The target was a rhodanese domain-containing protein from Helicobacter, possibly a single domain of it: MTDHSLDHAITLDSFNPSDYCIIDIRDHHSYQEGHLKGAIHLDDLQAIKDFALQRPDQKVLLQCWHGNTAGRYADLLHGMGLENIYFLKANIEDFKAHGLEMLGG

The starting design was a minibinder of 72 residues: MDELREALEAVLASEELSLEERIEELKRIANRTVQILANARWENPEERRRNRFYIDIYFEAKDALEEARAAQ

Folding the sequences together gives this model.
């Protein structure tokens, strides 16, 4: 009865950005063109793993275009024992409609 | 040949396993690959290549698991 994906999948309705260290896992160009305010860019699984291991008392949330890649990465990392990994199950195109601030060009 | 790669190919190719048996074997493969990756080192290119081998197995097993669950 272990359901790690349900425990760490965050919807836009429940998403408070200040609760998380937000990692945008898309390519660097996409990040520069537009990203969530406060999000940092890491697109390498090892780098994401290391980031989260260094911050065990913080919630680390992965975000991508639609939530699919972020979910796959978060599920793997959570299964590897990183309990502080979460992902945003949402389409990036809905962020502004939910009041989230986007930076970049 | 790697035990988990062999098991994955066997479950994917099998016409004899029930849907429930396929789901359980795919879960076993995915769980085992994640355990290997949790203990892995990533310090040199050979280690990264080996770890990528298991990451590929993991995602292939998870994709097959999603398909099998959708068929229930």
């Amino acid at each position: 009865m272990t359901d790690h994906s349900l425990d760490h999948a965050i919807t836009l309705d429940s998403f408070n950005p200040s609760d998380y260290c937000i990692i945008d896992i898309r390519d660097h160009h996409s990040y520069q063109e537009g990203h969530l305010k406060g999000a940092i860019h890491l697109d390498d699984l090892q780098a994401i793993k290391d980031f989260a291991l260094q911050r065990p008392d913080q919630k680390v949330l992965l975000q991508c275009w639609h939530g699919n890649t972020a979910g796959r990465y978060a599920d793997l990392l959570h299964g590897m024992g990183l309990e502080n990994i979460y992902f945003l199950k949402a389409n990036i195109e809905d962020f502004k409609a939910h009041g989230l601030e986007m930076l970049g060009g | 040949m790697d035990e988990l790669r062999e098991a994955l190919e066997a479950v994917l190719a099998s016409e004899e396993l029930s849907l429930e048996e396929r789901i359980e074997e795919l879960k076993r493969i995915a769980n085992r690959t994640v355990q290997i990756l949790a203990n892995a080192r990533w310090e040199n290119p050979e280690e990264r290549r080996r770890n990528r081998f298991y990451i590929d197995i993991y995602f292939e097993a998870k994709d097959a698991l999603e398909e099998a669950r959708a068929a229930q």

The site was mostly helical. Target residues L45, Y73, L76, G79 and M80 formed a largely nonpolar patch, accompanied by the polar or charged D44, Q46, K49, R72 and D75. Every structure and every verdict on binding here came from computation, not from measurement.

On the binder's second helix, V34 lay against target G79, while L37 and A38 met target M80. W42, in the following loop, touched target Q46. The third helix set I55 against target L45, Y58 against L76, and F59 against R72, Y73 and L76. Binder D63 formed a salt bridge with target R72.

## Trial 1: R41K

R41K left predicted binding about the same. Neither arginine nor lysine made a lasting target contact from this binder loop position, and the swap preserved the positive charge. The starting design remained the baseline, the best design so far and the parent of the next variant.

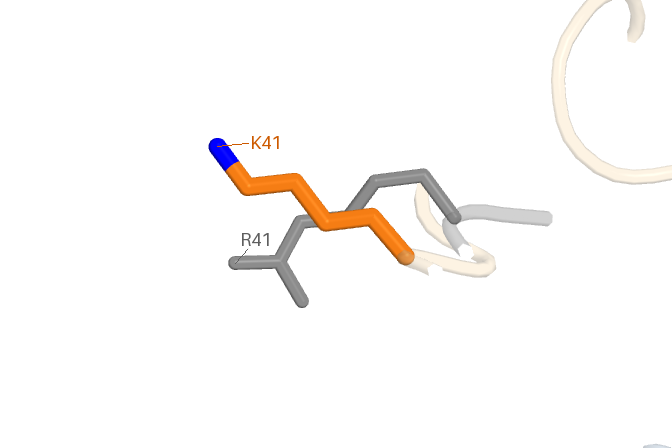
The R41K edit, with the old side chain gray and the new one orange; target residues, blue in the close-ups, are too distant to appear here. Each close-up shows one of several predicted models, with close polar atoms joined by dashes; only those that persist from model to model count as bonds in the text.

## Trial 2: V34L

V34L was predicted to diminish binding sharply and was dropped. Valine had rested on target G79, but the leucine variant could not be placed reliably. Glycine lets a neighbouring helix approach closely, so there may have been no room for a longer side chain.

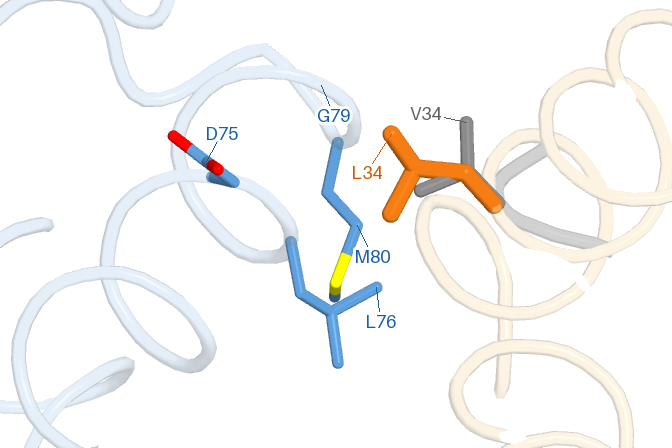
V34L overlaid on the baseline pose, near target D75, L76, G79 and M80.

## Trial 3: R48F/F59V

R48F/F59V was expected to hurt badly, and the baseline stood. On the third helix, R48 had only grazed target Q46, whereas F59 had engaged R72, Y73 and L76. No dependable binding arrangement emerged. Losing the broad aromatic ring seemed the likelier cause, although the edits were not separated.

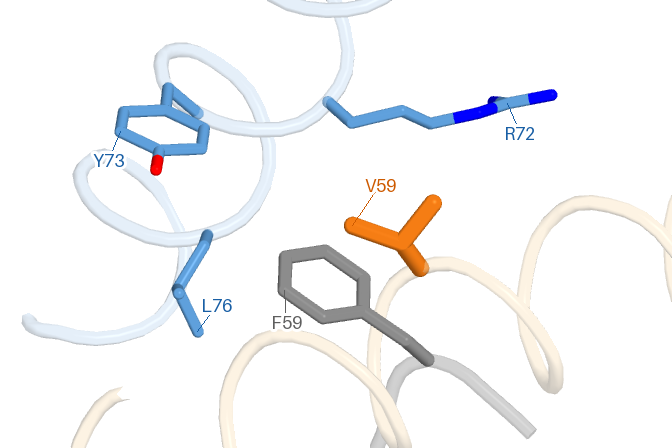
F59V beside target R72, Y73 and L76.

## Trial 4: L37F

With L37F, the binder was predicted to bind far more weakly, so leucine stayed. It had nestled against target M80, while the variant's placement was uncertain. Both side chains are hydrophobic, which suggested that the ring's size or rigid shape was the difficulty.

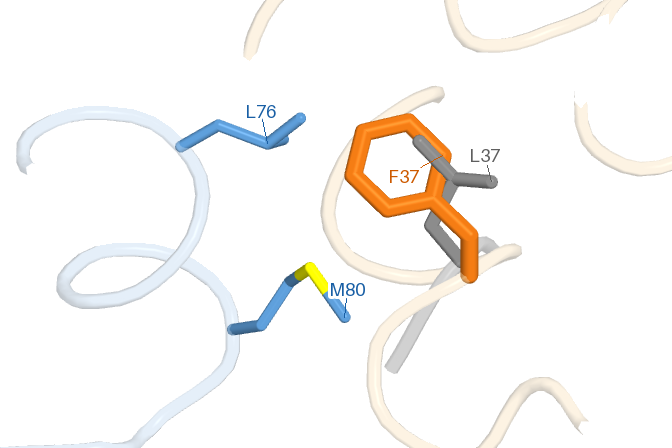
L37F superimposed on the baseline pose, with target L76 and M80.

## Trial 5: L37Q/F59W

L37Q/F59W was predicted to diminish binding greatly and was discarded. Glutamine put a polar amide where leucine had met target M80, and tryptophan enlarged the ring that had faced target R72, Y73 and L76. Either could have disturbed the packing, but there was no trustworthy pose to inspect.

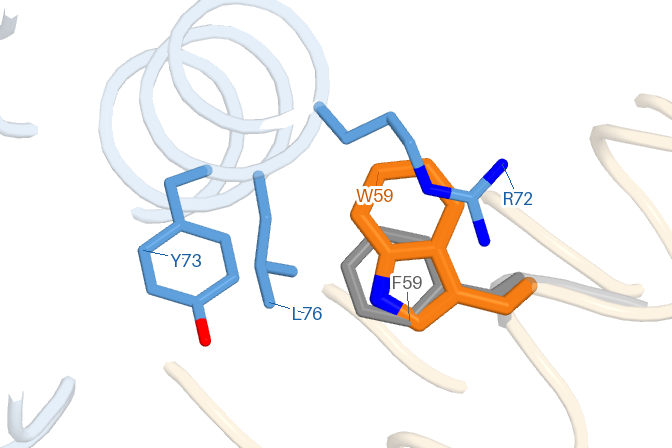
F59W laid onto the baseline pose, beside target R72, Y73 and L76.

## Trial 6: I57L

I57L was predicted to boost binding and entered the baseline. Neither residue held a steady target contact from this spot on the third helix, so the contacts did not explain the gain. Leucine favors helices more than isoleucine does and might have steadied the binder itself.

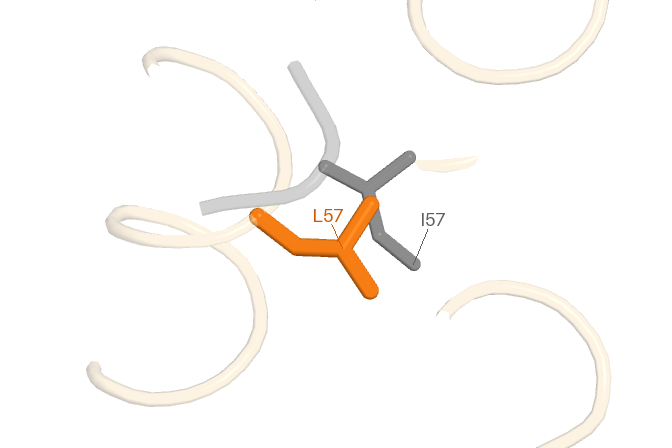
I57L, with no target residue near enough to be drawn.

## Trial 7: A38L/Y58H

A38L/Y58H was expected to hurt and was not kept. Binder L38 still met target M80, and H58 still met target L76. Binder W42 and F59 even gained contacts, with target M80 and L45 respectively. Crowding by leucine or poorer coverage by the smaller, more polar histidine may have outweighed those additions.

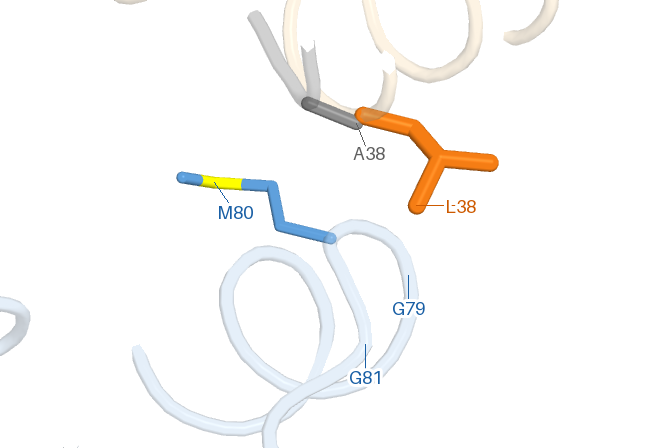
A38L near target G79, M80 and G81.

## Trial 8: I55R/D63E

The I55R/D63E variant was predicted to bind much more weakly and was set aside. Binder I55 had touched target L45 and L76, and D63 had paired with target R72; the variant had no convincing pose. Burying a charge between leucines is costly, though lengthening the acid could also have mattered.

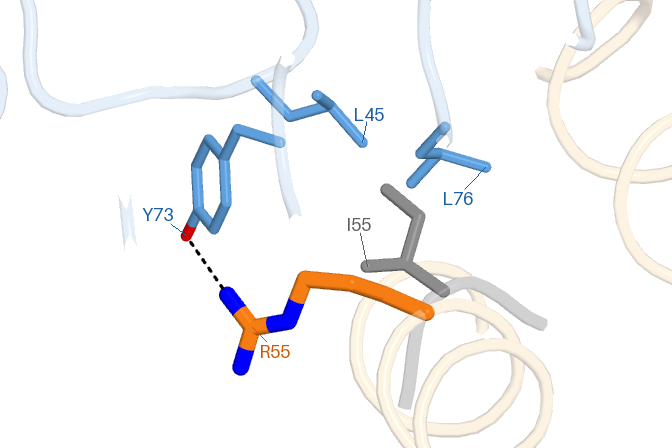
I55R with target L45, Y73 and L76.

## Trial 9: Y58V/F59E

Y58V/F59E was expected to hurt severely, leaving the baseline unchanged. Both binder rings had covered target L76, and F59 had also met Y73 and R72, with a backbone hydrogen bond to the latter. Exchanging them for a small side chain and an acid plausibly stripped away nonpolar packing, and the variant could not be positioned with confidence.

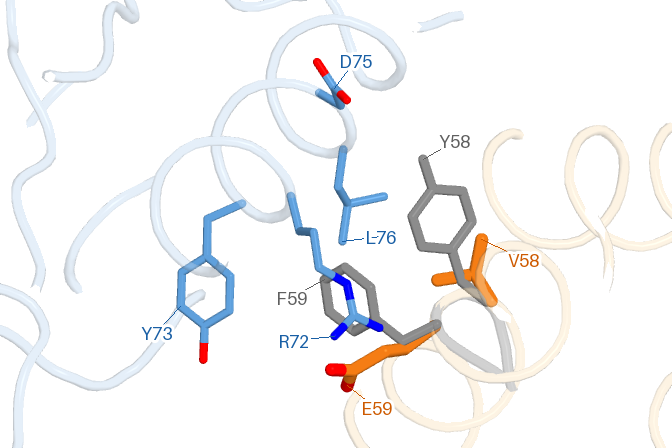
Y58V/F59E overlaid on the baseline pose, with target R72, Y73, D75 and L76.

## Trial 10: I55V/D63E

I55V/D63E was predicted to diminish binding steeply, and neither edit was retained. Both preserved chemistry but altered reach, shortening the side chain on target L45 and L76 and lengthening the one paired with R72. The resulting pose was unreliable. At least one of these positions appeared sensitive to a single methylene group.

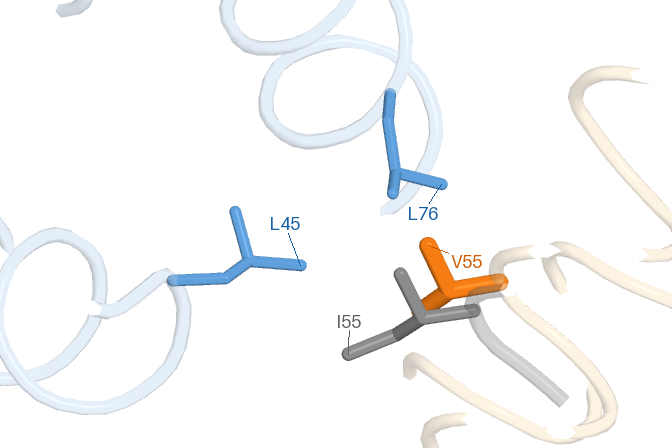
I55V next to target L45 and L76.

## Trial 11: R41K/N51E

With R41K/N51E, the binder was predicted to bind far more tightly, and both edits were carried forward. Position 41 still lacked a steady contact. On the third helix, N51 had also lacked one, but E51 formed a hydrogen bond to target Q46, despite lying near the like charge of target D44.

The binder also shifted on the site. Its V34 and L37 reached target L76, and A38 gained a backbone hydrogen bond to target K49. In exchange, binder L37, W42 and R48 lost their packing with target M80, K49 and Q46, respectively. Since R41K alone had made little difference earlier, N51E was the likelier driver, perhaps by favoring this new seating, but it was not tested alone.

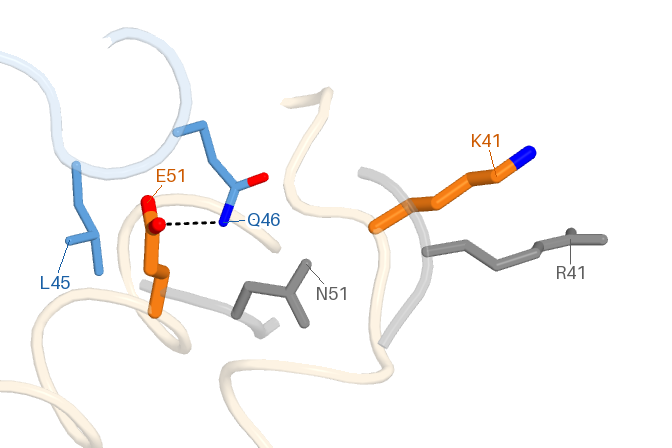
R41K/N51E with target L45 and Q46.

## Trial 12: R48K

R48K was expected to help and joined the baseline. In the shifted pose, binder R48 had formed a salt bridge with target D44, and lysine preserved it, while binder V34 lost its contact with target L76. The contacts offered no clear reason for the gain, though the more compact charged group may have fitted better.

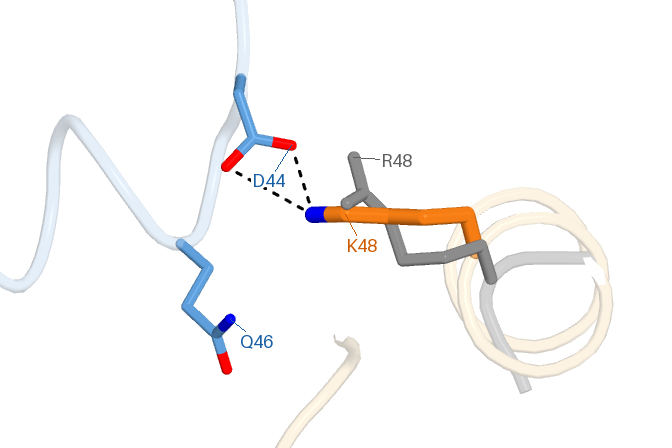
R48K beside target D44 and Q46.

## Trial 13: Y58H/K62G

Y58H/K62G was predicted to diminish binding and was dropped. Histidine touched target D75 and L76 but lacked tyrosine's hydrogen bond to D75, and glycine removed binder K62's salt bridge to the same aspartate. Elsewhere, binder L37 reached target L45, W42 lost a backbone hydrogen bond to target Q46, and F59 left target L76. Losing both polar links to D75 was a plausible cause, and glycine may also have loosened the third helix.

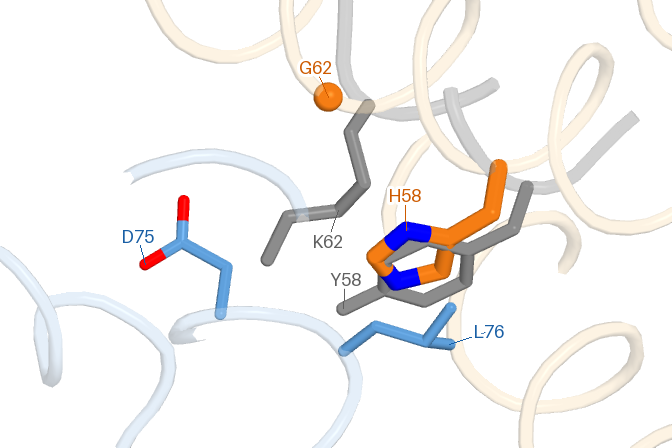
Y58H/K62G near target D75 and L76.

## Trial 14: E51R/Y58L

E51R/Y58L was expected to hurt greatly, so the baseline held. On charge alone, arginine might have suited the neighbourhood of target D44, yet no reliable pose emerged. Leucine could not reproduce Y58's hydrogen bond to target D75 or its flat surface on L76, and arginine may have upset the binder's seating. Their effects could not be separated.

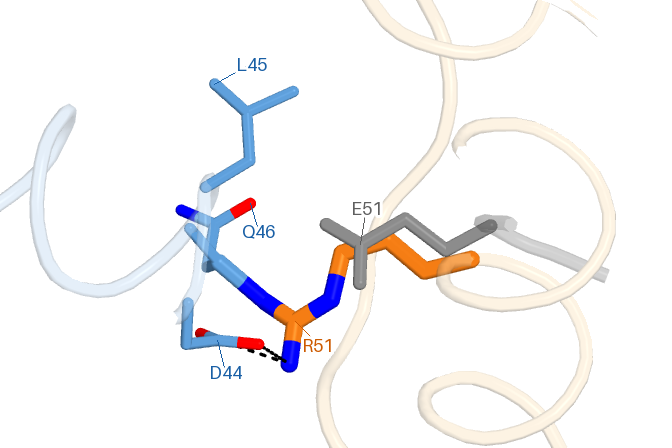
E51R with target D44, L45 and Q46.

## Trial 15: F59Y/D63E

The F59Y/D63E variant was predicted to bind far more weakly and was rejected. Tyrosine kept target R72 but lost Y73 and L76, and glutamate did not maintain the salt bridge to R72. Binder W42 also lost its packing with target Q46, R52 its hydrogen bond to Y73, and I55 its contact with L76. An added hydroxyl, a longer acid, or both seemed to disturb much of the interface.

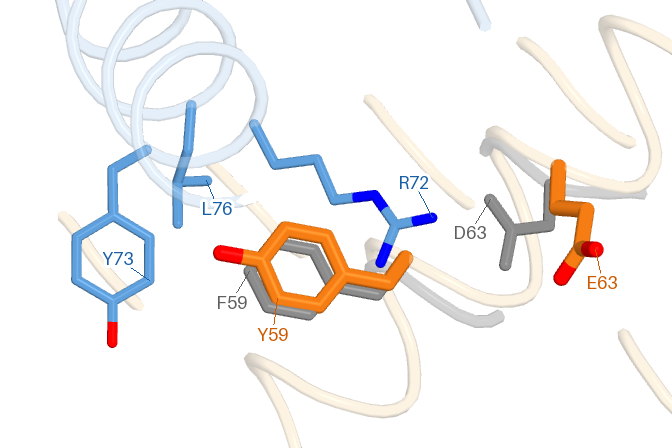
F59Y/D63E beside target R72, Y73 and L76.

## Trial 16: I55V

On its own, I55V was expected to hurt, and isoleucine stayed. Valine still touched target L76 but no longer reached L45. Binder W42's packing with target Q46 and R52's hydrogen bond to Y73 also disappeared. Isoleucine's extra carbon apparently let it span both leucines. The larger loss in trial 10 hinted that D63E had added its own cost, although the baseline had since changed.

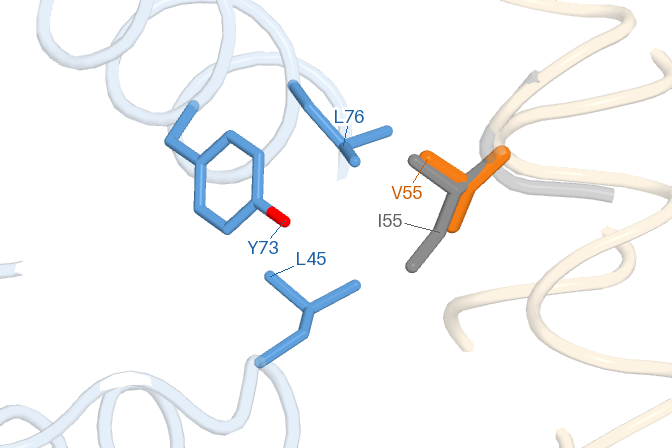
I55V near target L45, Y73 and L76.

## Trial 17: Y58L/D63E

Y58L/D63E was predicted to diminish binding heavily and was not adopted. The original side chains had linked the binder to target D75, L76 and R72, whereas the variant's position remained uncertain. Removing the hydroxyl-bearing ring and lengthening the acid may have weakened neighbouring anchors together.

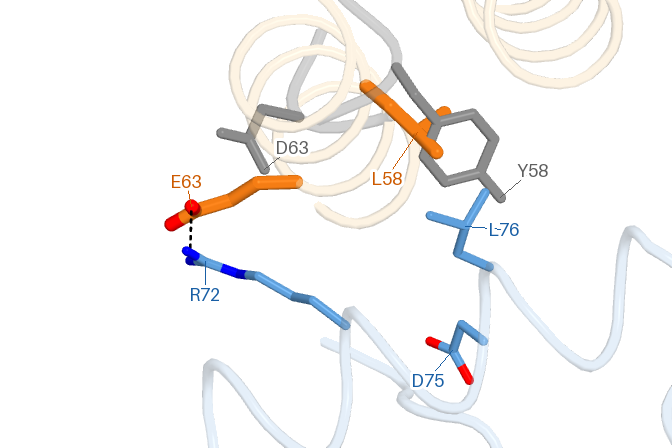
Y58L/D63E with target R72, D75 and L76.

## Trial 18: F59W/D63R

F59W/D63R was expected to hurt a great deal and was discarded. Tryptophan retained phenylalanine's contacts with target R72, Y73 and L76, but binder R63 had no steady partner in place of the salt bridge to R72. Charge reversal offered a ready explanation, without excluding a cost from the larger ring.

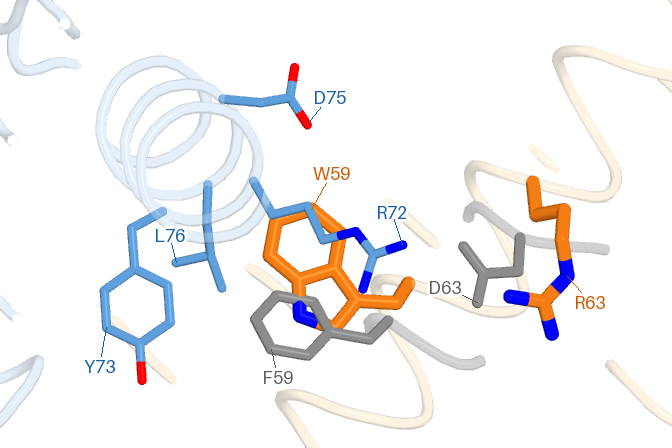
F59W/D63R near target R72, Y73, D75 and L76.

## Trial 19: K41M/F59Y

With K41M/F59Y, the binder was predicted to bind much more weakly, and the baseline was kept. K41 had merely brushed target Q46, while F59 had lain against R72, Y73 and L76. The variant could not be placed dependably. Suspicion fell on tyrosine's hydroxyl, also present in trial 15, though neither trial isolated it.

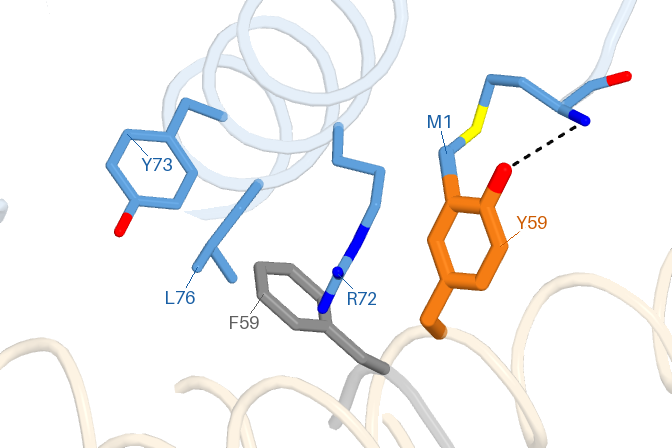
F59Y with target M1, R72, Y73 and L76.

## The final design and what the target favors

The best design was the baseline from trial 12, which carried R41K/R48K/N51E/I57L and was predicted to bind far more tightly than the start, with a confidently modelled interface.

Its sequence was: MDELREALEAVLASEELSLEERIEELKRIANRTVQILANAKWENPEEKRRERFYIDLYFEAKDALEEARAAQ

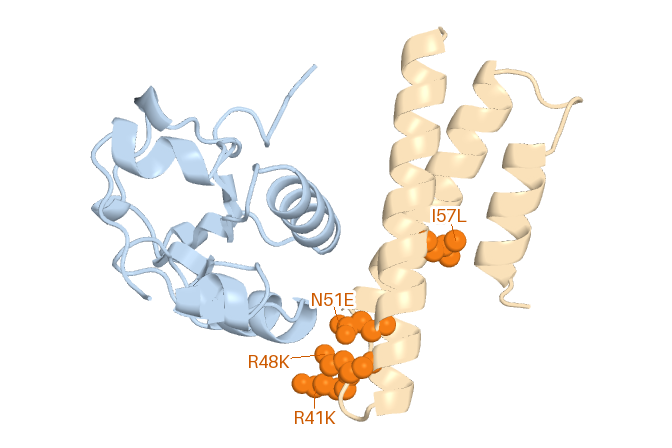
The whole final complex, with the target pale blue, the binder pale orange, and side chains that differ from the start as orange spheres.

The predictions favored a closely fitted hydrophobic centre: binder I55 spanning target L45 and L76, F59 against R72, Y73 and L76, and Y58 covering L76 while hydrogen bonding to D75. On the second helix, they favored modest nonpolar side chains, with V34 by target G79 and M80, L37 on L76, and A38 on M80. Binder A38 and W42 added backbone hydrogen bonds with target K49 and Q46.

Around that centre, the favored design paired binder K48 with target D44, R52 with Y73, K62 with D75, and D63 with R72. It also had leucine at 57, which made no steady target contact, and glutamate at 51, despite the nearby target D44. Position 41 accepted either arginine or lysine.

Single edits argued against extra bulk at binder positions 34 and 37 and against a shorter side chain at 55. With less certainty, because the edits came in pairs, the predictions also disfavored placing charge in the hydrophobic centre, replacing Y58 or F59 even with another ring, and lengthening D63 or reversing its charge.